# Fitting an antibody to the PksL carrier domain

How does a binder grip a surface where glutamates crowd around exposed hydrophobic side chains? It must cover the nonpolar groups without stripping water from carboxylates and leaving them unpaired. This site, on the carrier domain of the *Bacillus subtilis* polyketide synthase PksL, poses that problem for an antibody Fv. All structures and binding changes here are computed predictions, not observations.

Target: SEAEQFVSQLIAEKINKPVEQVEKQVGYYQMGLNSSGLLEVVETISDKIGESLSPTLLFEHTTIAELSAFLAEEY

Starting Fv: VH: QVQLVQSGAEVKKPGASVKVSCKAFGYTFTSHLLHWVRQAPGQGLEWVGWINPNNGETNYAQKFQGRVTMTRDTSISTAYMELSRLRSDDTAVYYCARETQPSRKRPLRGYWGQGTMVTVSS VL: DIQMTQSPSSVSASVGDRVTIACRASQSISKYLNWYQQRPGKAPQLLIYAASTLLSGVPSRFSGSGSGTDFTLTINSLQPEDFATYYCQQYFTATHTFGGGTKLEIK

Here is the predicted structure of the unmutated complex.
Amino acid sequence: SEAEQFVSQLIAEKINKPVEQVEKQVGYYQMGLNSSGLLEVVETISDKIGESLSPTLLFEHTTIAELSAFLAEEY
Amino acid sequence: QVQLVQSGAEVKKPGASVKVSCKAFGYTFTSHLLHWVRQAPGQGLEWVGWINPNNGETNYAQKFQGRVTMTRDTSISTAYMELSRLRSDDTAVYYCARETQPSRKRPLRGYWGQGTMVTVSS
Amino acid sequence: DIQMTQSPSSVSASVGDRVTIACRASQSISKYLNWYQQRPGKAPQLLIYAASTLLSGVPSRFSGSGSGTDFTLTINSLQPEDFATYYCQQYFTATHTFGGGTKLEIK
């Protein structure tokens, strides 16, 4: 999906890996994303959709698959 | 139609434990964090922590570390907060509240339970 | 945990008055601040998120401003239903924190 492709690319950039190596069913901490990276992801998504999302977003949706489903349904 | 319904009032003695429940209706229980907030009589709001109902992950305010345990049962869409080694200053109304994110499809709304009074007295 | 300091702790005001309530964070929380209204005997109700964004249905006489460490809630032309207690709350970090509250009473 478009949401899944967007999120996967964004996470890949933050963990410094090719997007094709990013696992969609794995938790962000397991993939190596740190706290500042999490906040940057939330802020980038917020800018894209024009709404200020809570920094807890990634604790609420802990995998790319989960987050992408939320974004596709809501935006 | 989102609704959070909490268990009834409790009276406990110091040193005991209490377990308050919060049953969720009208949304996918596992899709949103659930917060617990308390308020002692005549006092301000105090954040206790949150639970991710999907994976069980929790985060607690430092003040409650070691005394609070948040759990859930996804089969009945119910979250629990247990507070142990109760003291008189734990007397408060305990609220559950659902995390919300802005949405272009729906206006942002806060969803809180009705509160559960826990009284700790000798 | 980030400390949130509200001032004043209480305000006496009349219908029609303008009231400003301050909230200060112990470190920058960017714009990640909520304002809540709580009427006696009721659960708190969210009025404003992201420091300045009003929830749908919140009267336009309410406004929020600030970023970083200093925030304000302003109520223009107070109405009888506005006499309540107001709380700020930061959600910048995973551990949230409320301010001590400001009780708004009728004079």

H: and L: mark the binder's heavy and light chains, and unprefixed residues belong to the target. Numbering is sequential along each chain. Each mutant is compared with its parent, the best design so far.

## 1. H:S103K/L:A94K

H:Ser103 in CDR-H3 hydrogen-bonds to Glu74, and L:Ala94 in CDR-L3 rests against Phe59. The pair is predicted to render the binder neither more nor less potent at binding.

H:Lys103 forms a salt bridge with Glu74 and bonds to Tyr75 through its backbone, while L:Lys94 still meets Phe59. The cost of desolvating the lysines may cancel the gain. The parent stays.

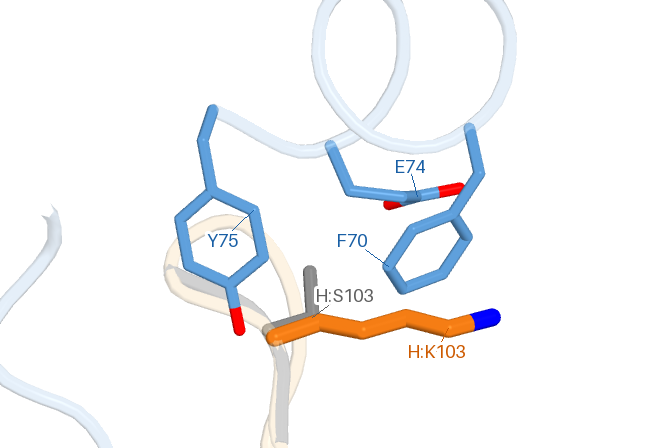
H:S103K beside Phe70, Glu74 and Tyr75, with the old side chain gray, the new one orange and target residues blue. The close-ups each come from a single predicted structure, whose polar contacts are dashed; the discussion ignores those that don't recur across predictions.

## 2. H:L33K

H:Leu33 in CDR-H1 nestles against Thr56, Phe59 and Glu60, and its backbone hydrogen-bonds to Glu60. Our calculations indicate that lysine strongly disfavors complex formation.

No reliable bound arrangement emerges. Despite the nearby glutamate, this spot probably needs nonpolar packing and cannot accommodate a buried charge.

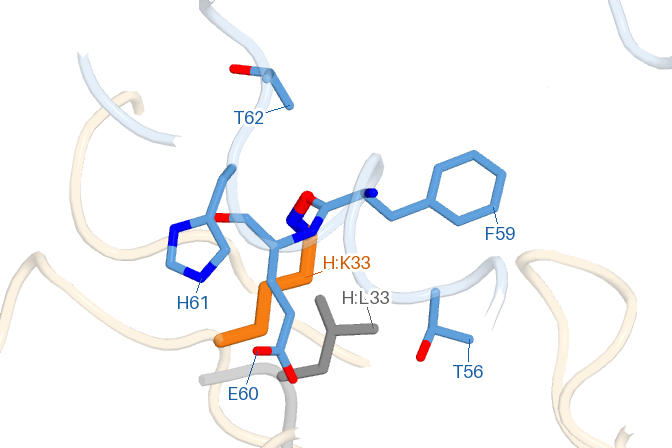
H:L33K with Thr56, Phe59 and Glu60.

## 3. H:H32Y/H:K105R

H:His32 in CDR-H1 grazes Glu60. H:Lys105 in CDR-H3 bonds to the Glu73 backbone and lies along Glu74. For this mutant, the interface is predicted to bind worse.

H:Tyr32 reaches Phe70, but H:Arg105 keeps only a faint contact with Glu73. Losing the lysine's hold may outweigh the added packing, although the pair does not separate the two effects.

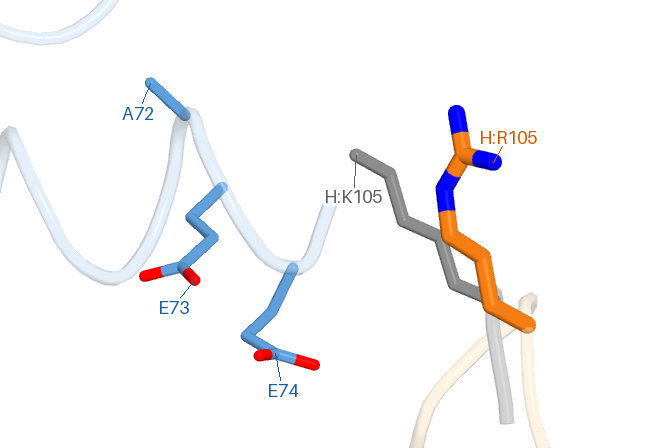
H:K105R with Ala72, Glu73 and Glu74.

## 4. H:E99H

H:Glu99 in CDR-H3 hydrogen-bonds to Ser54 and Thr56 and sits against Glu60. Histidine leaves the binder's predicted potency about the same.

Both hydrogen bonds vanish, and H:His99 only brushes Glu60. Removing a negative charge beside that glutamate plausibly compensates. The change is not kept.

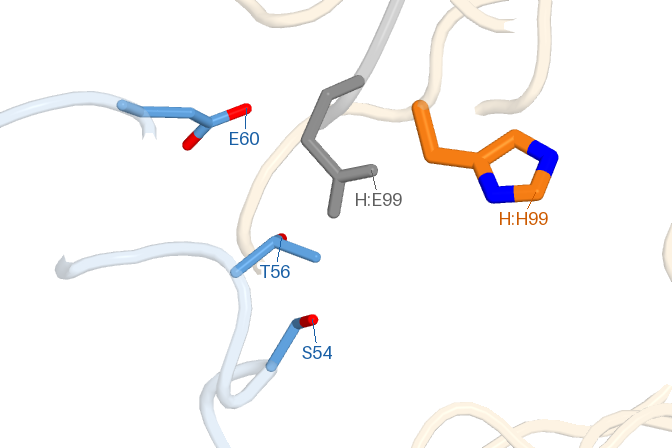
H:E99H with Ser54, Thr56 and Glu60.

## 5. L:K31Y/L:Y91T

L:Lys31 in CDR-L1 lightly contacts Ser52, while L:Tyr91 in CDR-L3 covers Ser54 and Pro55. Our calculations indicate that the pair strongly disfavors complex formation.

The binder can no longer be placed with confidence. Aromatic rings pack well on proline, so the small threonine may leave a gap, though neither change is tested alone.

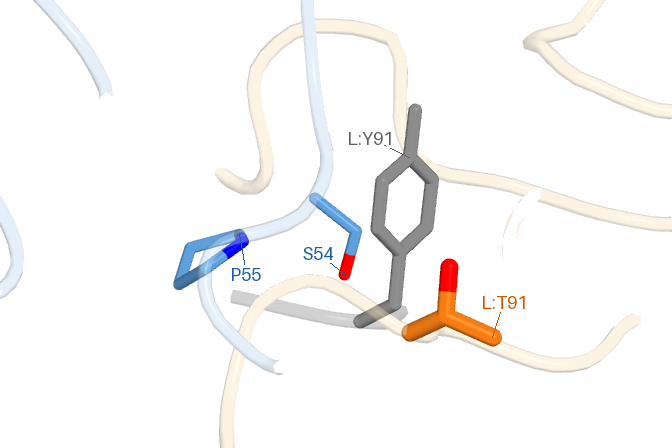
L:Y91T with Ser54 and Pro55.

## 6. H:S31L/H:W50Y

H:Ser31 in CDR-H1 skims Glu60 and His61, and H:Trp50 in CDR-H2 leans on Phe59. For this mutant, the modelled interface binds about as well as the parent's.

H:Tyr50 keeps the Phe59 contact, suggesting that a smaller aromatic ring can serve. The H:Leu31 backbone bonds to His61, but H:Leu33 loses its packing against Thr56. Gains and losses appear to balance, and the parent stays.

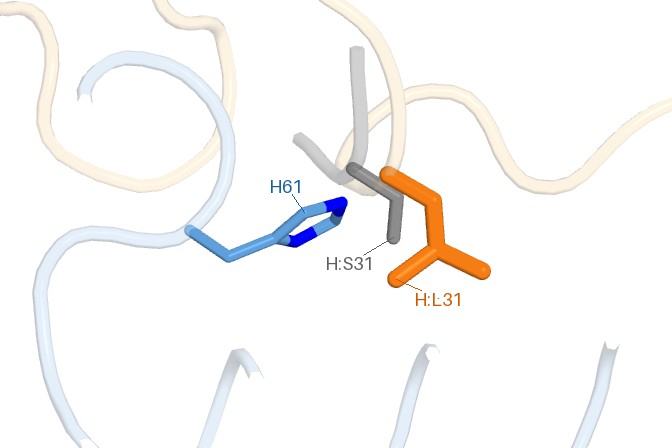
H:S31L with His61.

## 7. H:P102M/H:R106Y

In CDR-H3, H:Pro102 fits against Glu51, Ser52 and Leu53, and H:Arg106 forms a salt bridge with Glu74. The changes are predicted to render the binder less potent at binding.

H:Met102 retains a backbone hydrogen bond to Tyr75 but loses the packing, and neutral H:Tyr106 hardly reaches Glu74. Either loss could account for the result.

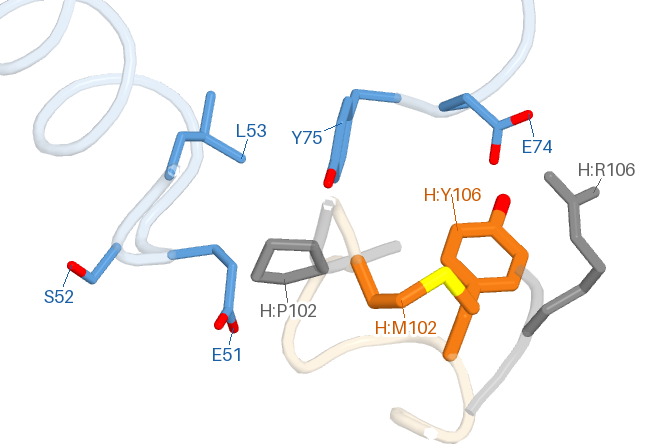
H:P102M/H:R106Y with Glu51, Ser52, Leu53, Glu74 and Tyr75.

## 8. H:Q101T/H:P102R

H:Gln101 in CDR-H3 bonds to Glu60 and the Ser54 backbone while touching Leu57 and Phe70. H:Pro102 lies along Glu51 to Leu53. Our calculations indicate that the pair disfavors complex formation.

H:Arg102 gains a salt bridge with Glu51 but gives up Leu53 and Tyr75, and the shorter H:Thr101 loses Ser54 and Leu57. A new charge pair apparently cannot replace the loop's close fit.

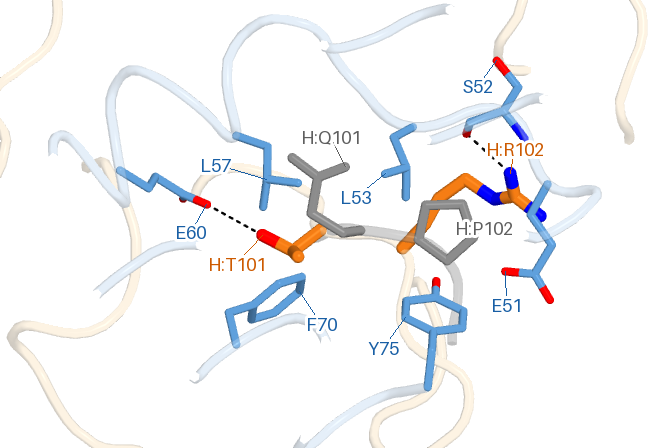
H:Q101T/H:P102R with Glu51, Leu53, Leu57, Glu60 and Phe70.

## 9. H:H32N

H:His32 makes only glancing contact with Glu60. For the asparagine mutant, the interface is expected to bind essentially no differently.

H:Asn32 touches Glu60 just as lightly, so the histidine ring probably contributes little. The starting design remains the parent.

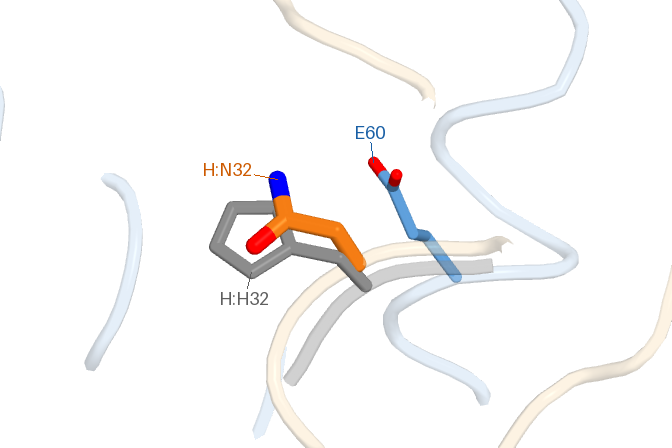
H:H32N with Glu60.

## 10. H:T100I/L:S30R

Neither H:Thr100 in CDR-H3 nor L:Ser30 in CDR-L1 contacts the target consistently. The pair is predicted to render the binder more potent at binding, and this mutant becomes the parent.

L:Arg30 forms a salt bridge with Glu43, while H:Ile100 just brushes Ser54. A long cationic side chain reaching a carboxylate without replacing an existing contact is a plausible explanation, but the isoleucine may also contribute.

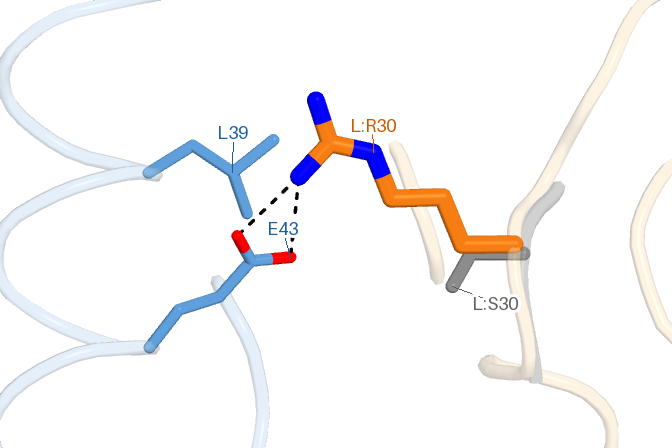
L:S30R with Leu39 and Glu43.

## 11. H:H32Y/L:K31Q

In this parent, H:His32 grazes Glu60 and Phe70, and L:Lys31 has no steady partner on the target. Our calculations indicate that the pair is roughly neutral toward complex formation.

H:Tyr32 settles against Phe70 and L:Gln31 skims Ser52, but H:Leu33 loses its packing with Phe59. One nonpolar contact seems to be traded for another, and the pair is not kept.

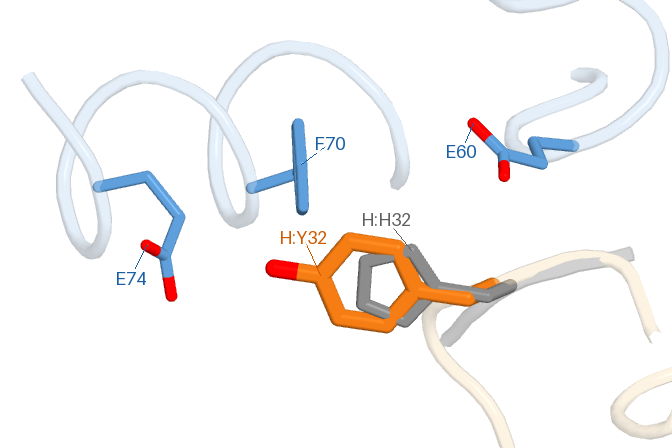
H:H32Y with Glu60, Phe70 and Glu74.

## 12. H:H32Y

H:His32, at the fringe of Glu60 and Phe70, now changes alone. For this mutant, the modelled interface binds much as before.

The same trade of Phe59 for Phe70 appears, and the parent stays. This neutrality points toward H:K105R as the liability in mutant 3, although that mutant has a different parent.

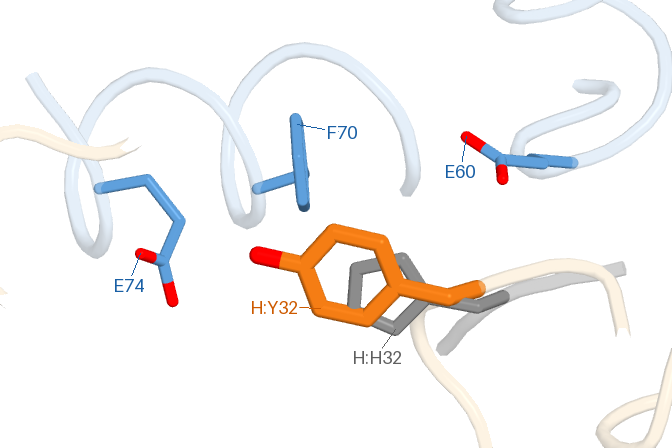
The single change H:H32Y with Glu60, Phe70 and Glu74.

## 13. L:Y32R

L:Tyr32 in CDR-L1 packs against Leu39 and Pro55 and hydrogen-bonds to Glu43. Arginine is predicted to render the binder far less potent at binding.

The resulting complex is too uncertain to assign contacts. Tyrosine offers both a broad nonpolar face and a hydrogen-bonding group, a combination that positive charge apparently cannot replace here.

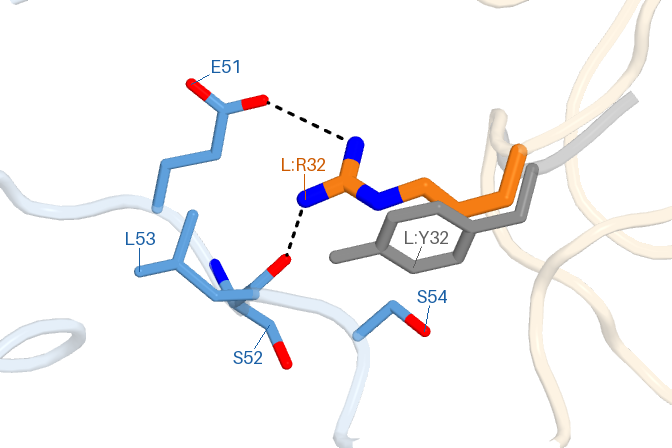
L:Y32R with Glu51, Ser52, Leu53 and Ser54, the old binder superimposed on the new pose.

## 14. H:W50V/H:R104Y

H:Trp50 covers Phe59. H:Arg104 in CDR-H3 bonds to the backbones of Ile49 and Glu74 and rests on Tyr75. Our calculations indicate that the pair strongly disfavors complex formation.

No dependable binding mode remains. Valine is probably too short to cover Phe59 as tryptophan or tyrosine does, but the bulky H:Tyr104 may share the blame.

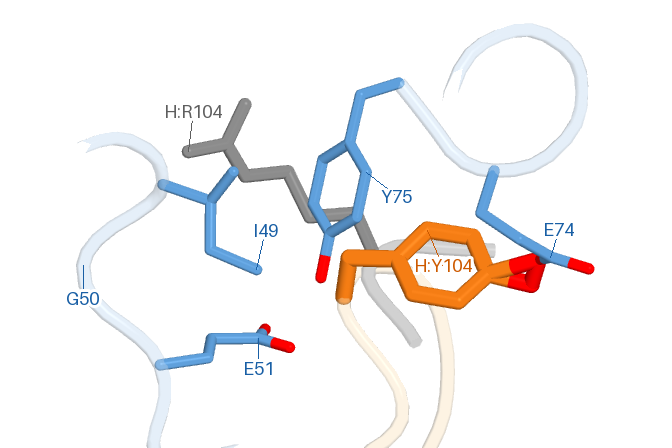
H:R104Y with Ile49, Glu51, Glu74 and Tyr75.

## 15. L:K31Q/L:T53K

L:Lys31 in CDR-L1 and L:Thr53 in CDR-L2 both lack stable target contacts. For this mutant, the interface is predicted to bind better, and both changes carry forward.

Each new side chain merely grazes Ser52, so direct contacts do not explain the gain. Net charge is unchanged, but the lysine may now be better placed near the acidic surface. Mutant 11, neutral with L:K31Q, hints at a role for L:T53K without isolating it.

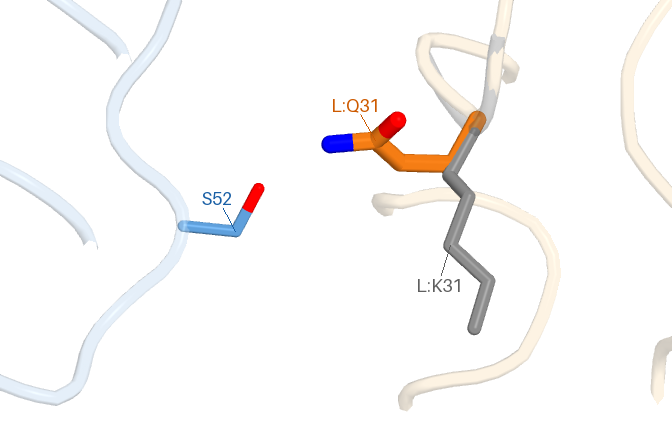
L:K31Q with Ser52.

## 16. H:R104A

H:Arg104 bonds to the Ile49 backbone, rests on Tyr75 and shares a backbone-to-backbone hydrogen bond with Glu74. Alanine is predicted to render the binder slightly more potent at binding, and it is kept.

H:Ala104 loses the Ile49 bond but preserves the other contacts, and H:Glu99 no longer holds its charge so close to Glu60. The arginine's bond may not repay the cost of ordering and desolvating so long a side chain.

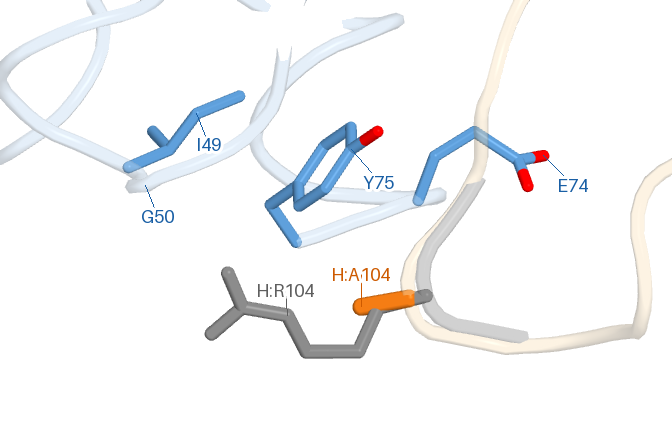
H:R104A with Ile49, Gly50, Glu74 and Tyr75.

## What this target wants from a binder

The best design carries H:T100I/H:R104A/L:S30R/L:K31Q/L:T53K. It is predicted to bind far better than the start, with a confidently modelled interface.

Final Fv: VH: QVQLVQSGAEVKKPGASVKVSCKAFGYTFTSHLLHWVRQAPGQGLEWVGWINPNNGETNYAQKFQGRVTMTRDTSISTAYMELSRLRSDDTAVYYCAREIQPSAKRPLRGYWGQGTMVTVSS VL: DIQMTQSPSSVSASVGDRVTIACRASQSIRQYLNWYQQRPGKAPQLLIYAASKLLSGVPSRFSGSGSGTDFTLTINSLQPEDFATYYCQQYFTATHTFGGGTKLEIK

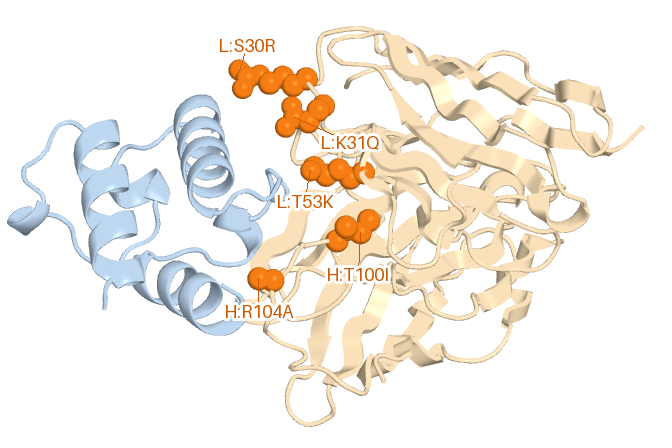
The final complex, with the target pale blue, the binder pale orange and side chains that differ from the start as orange spheres.

The predictions favor a nonpolar and aromatic core: H:Leu33 and an aromatic ring at H:50 against Phe59, L:Tyr32 across Leu39 and Pro55, and probably L:Tyr91 against Pro55. In CDR-H3, paired changes support keeping the hydrogen-bonding H:Gln101, the compact H:Pro102, and the basic H:Lys105 and H:Arg106 beside Glu74. A small side chain suffices at H:104, and H:32 tolerates histidine, asparagine or tyrosine.

At the rim, the predictions favor L:Arg30 near Glu43 together with H:Ile100, and L:Lys53 together with L:Gln31, all at positions that previously made no steady contact. They disfavor placing positive charge at H:33 or L:32, acidic though the target is. They also caution against replacing core aromatics with small residues or sacrificing close packing for a salt bridge.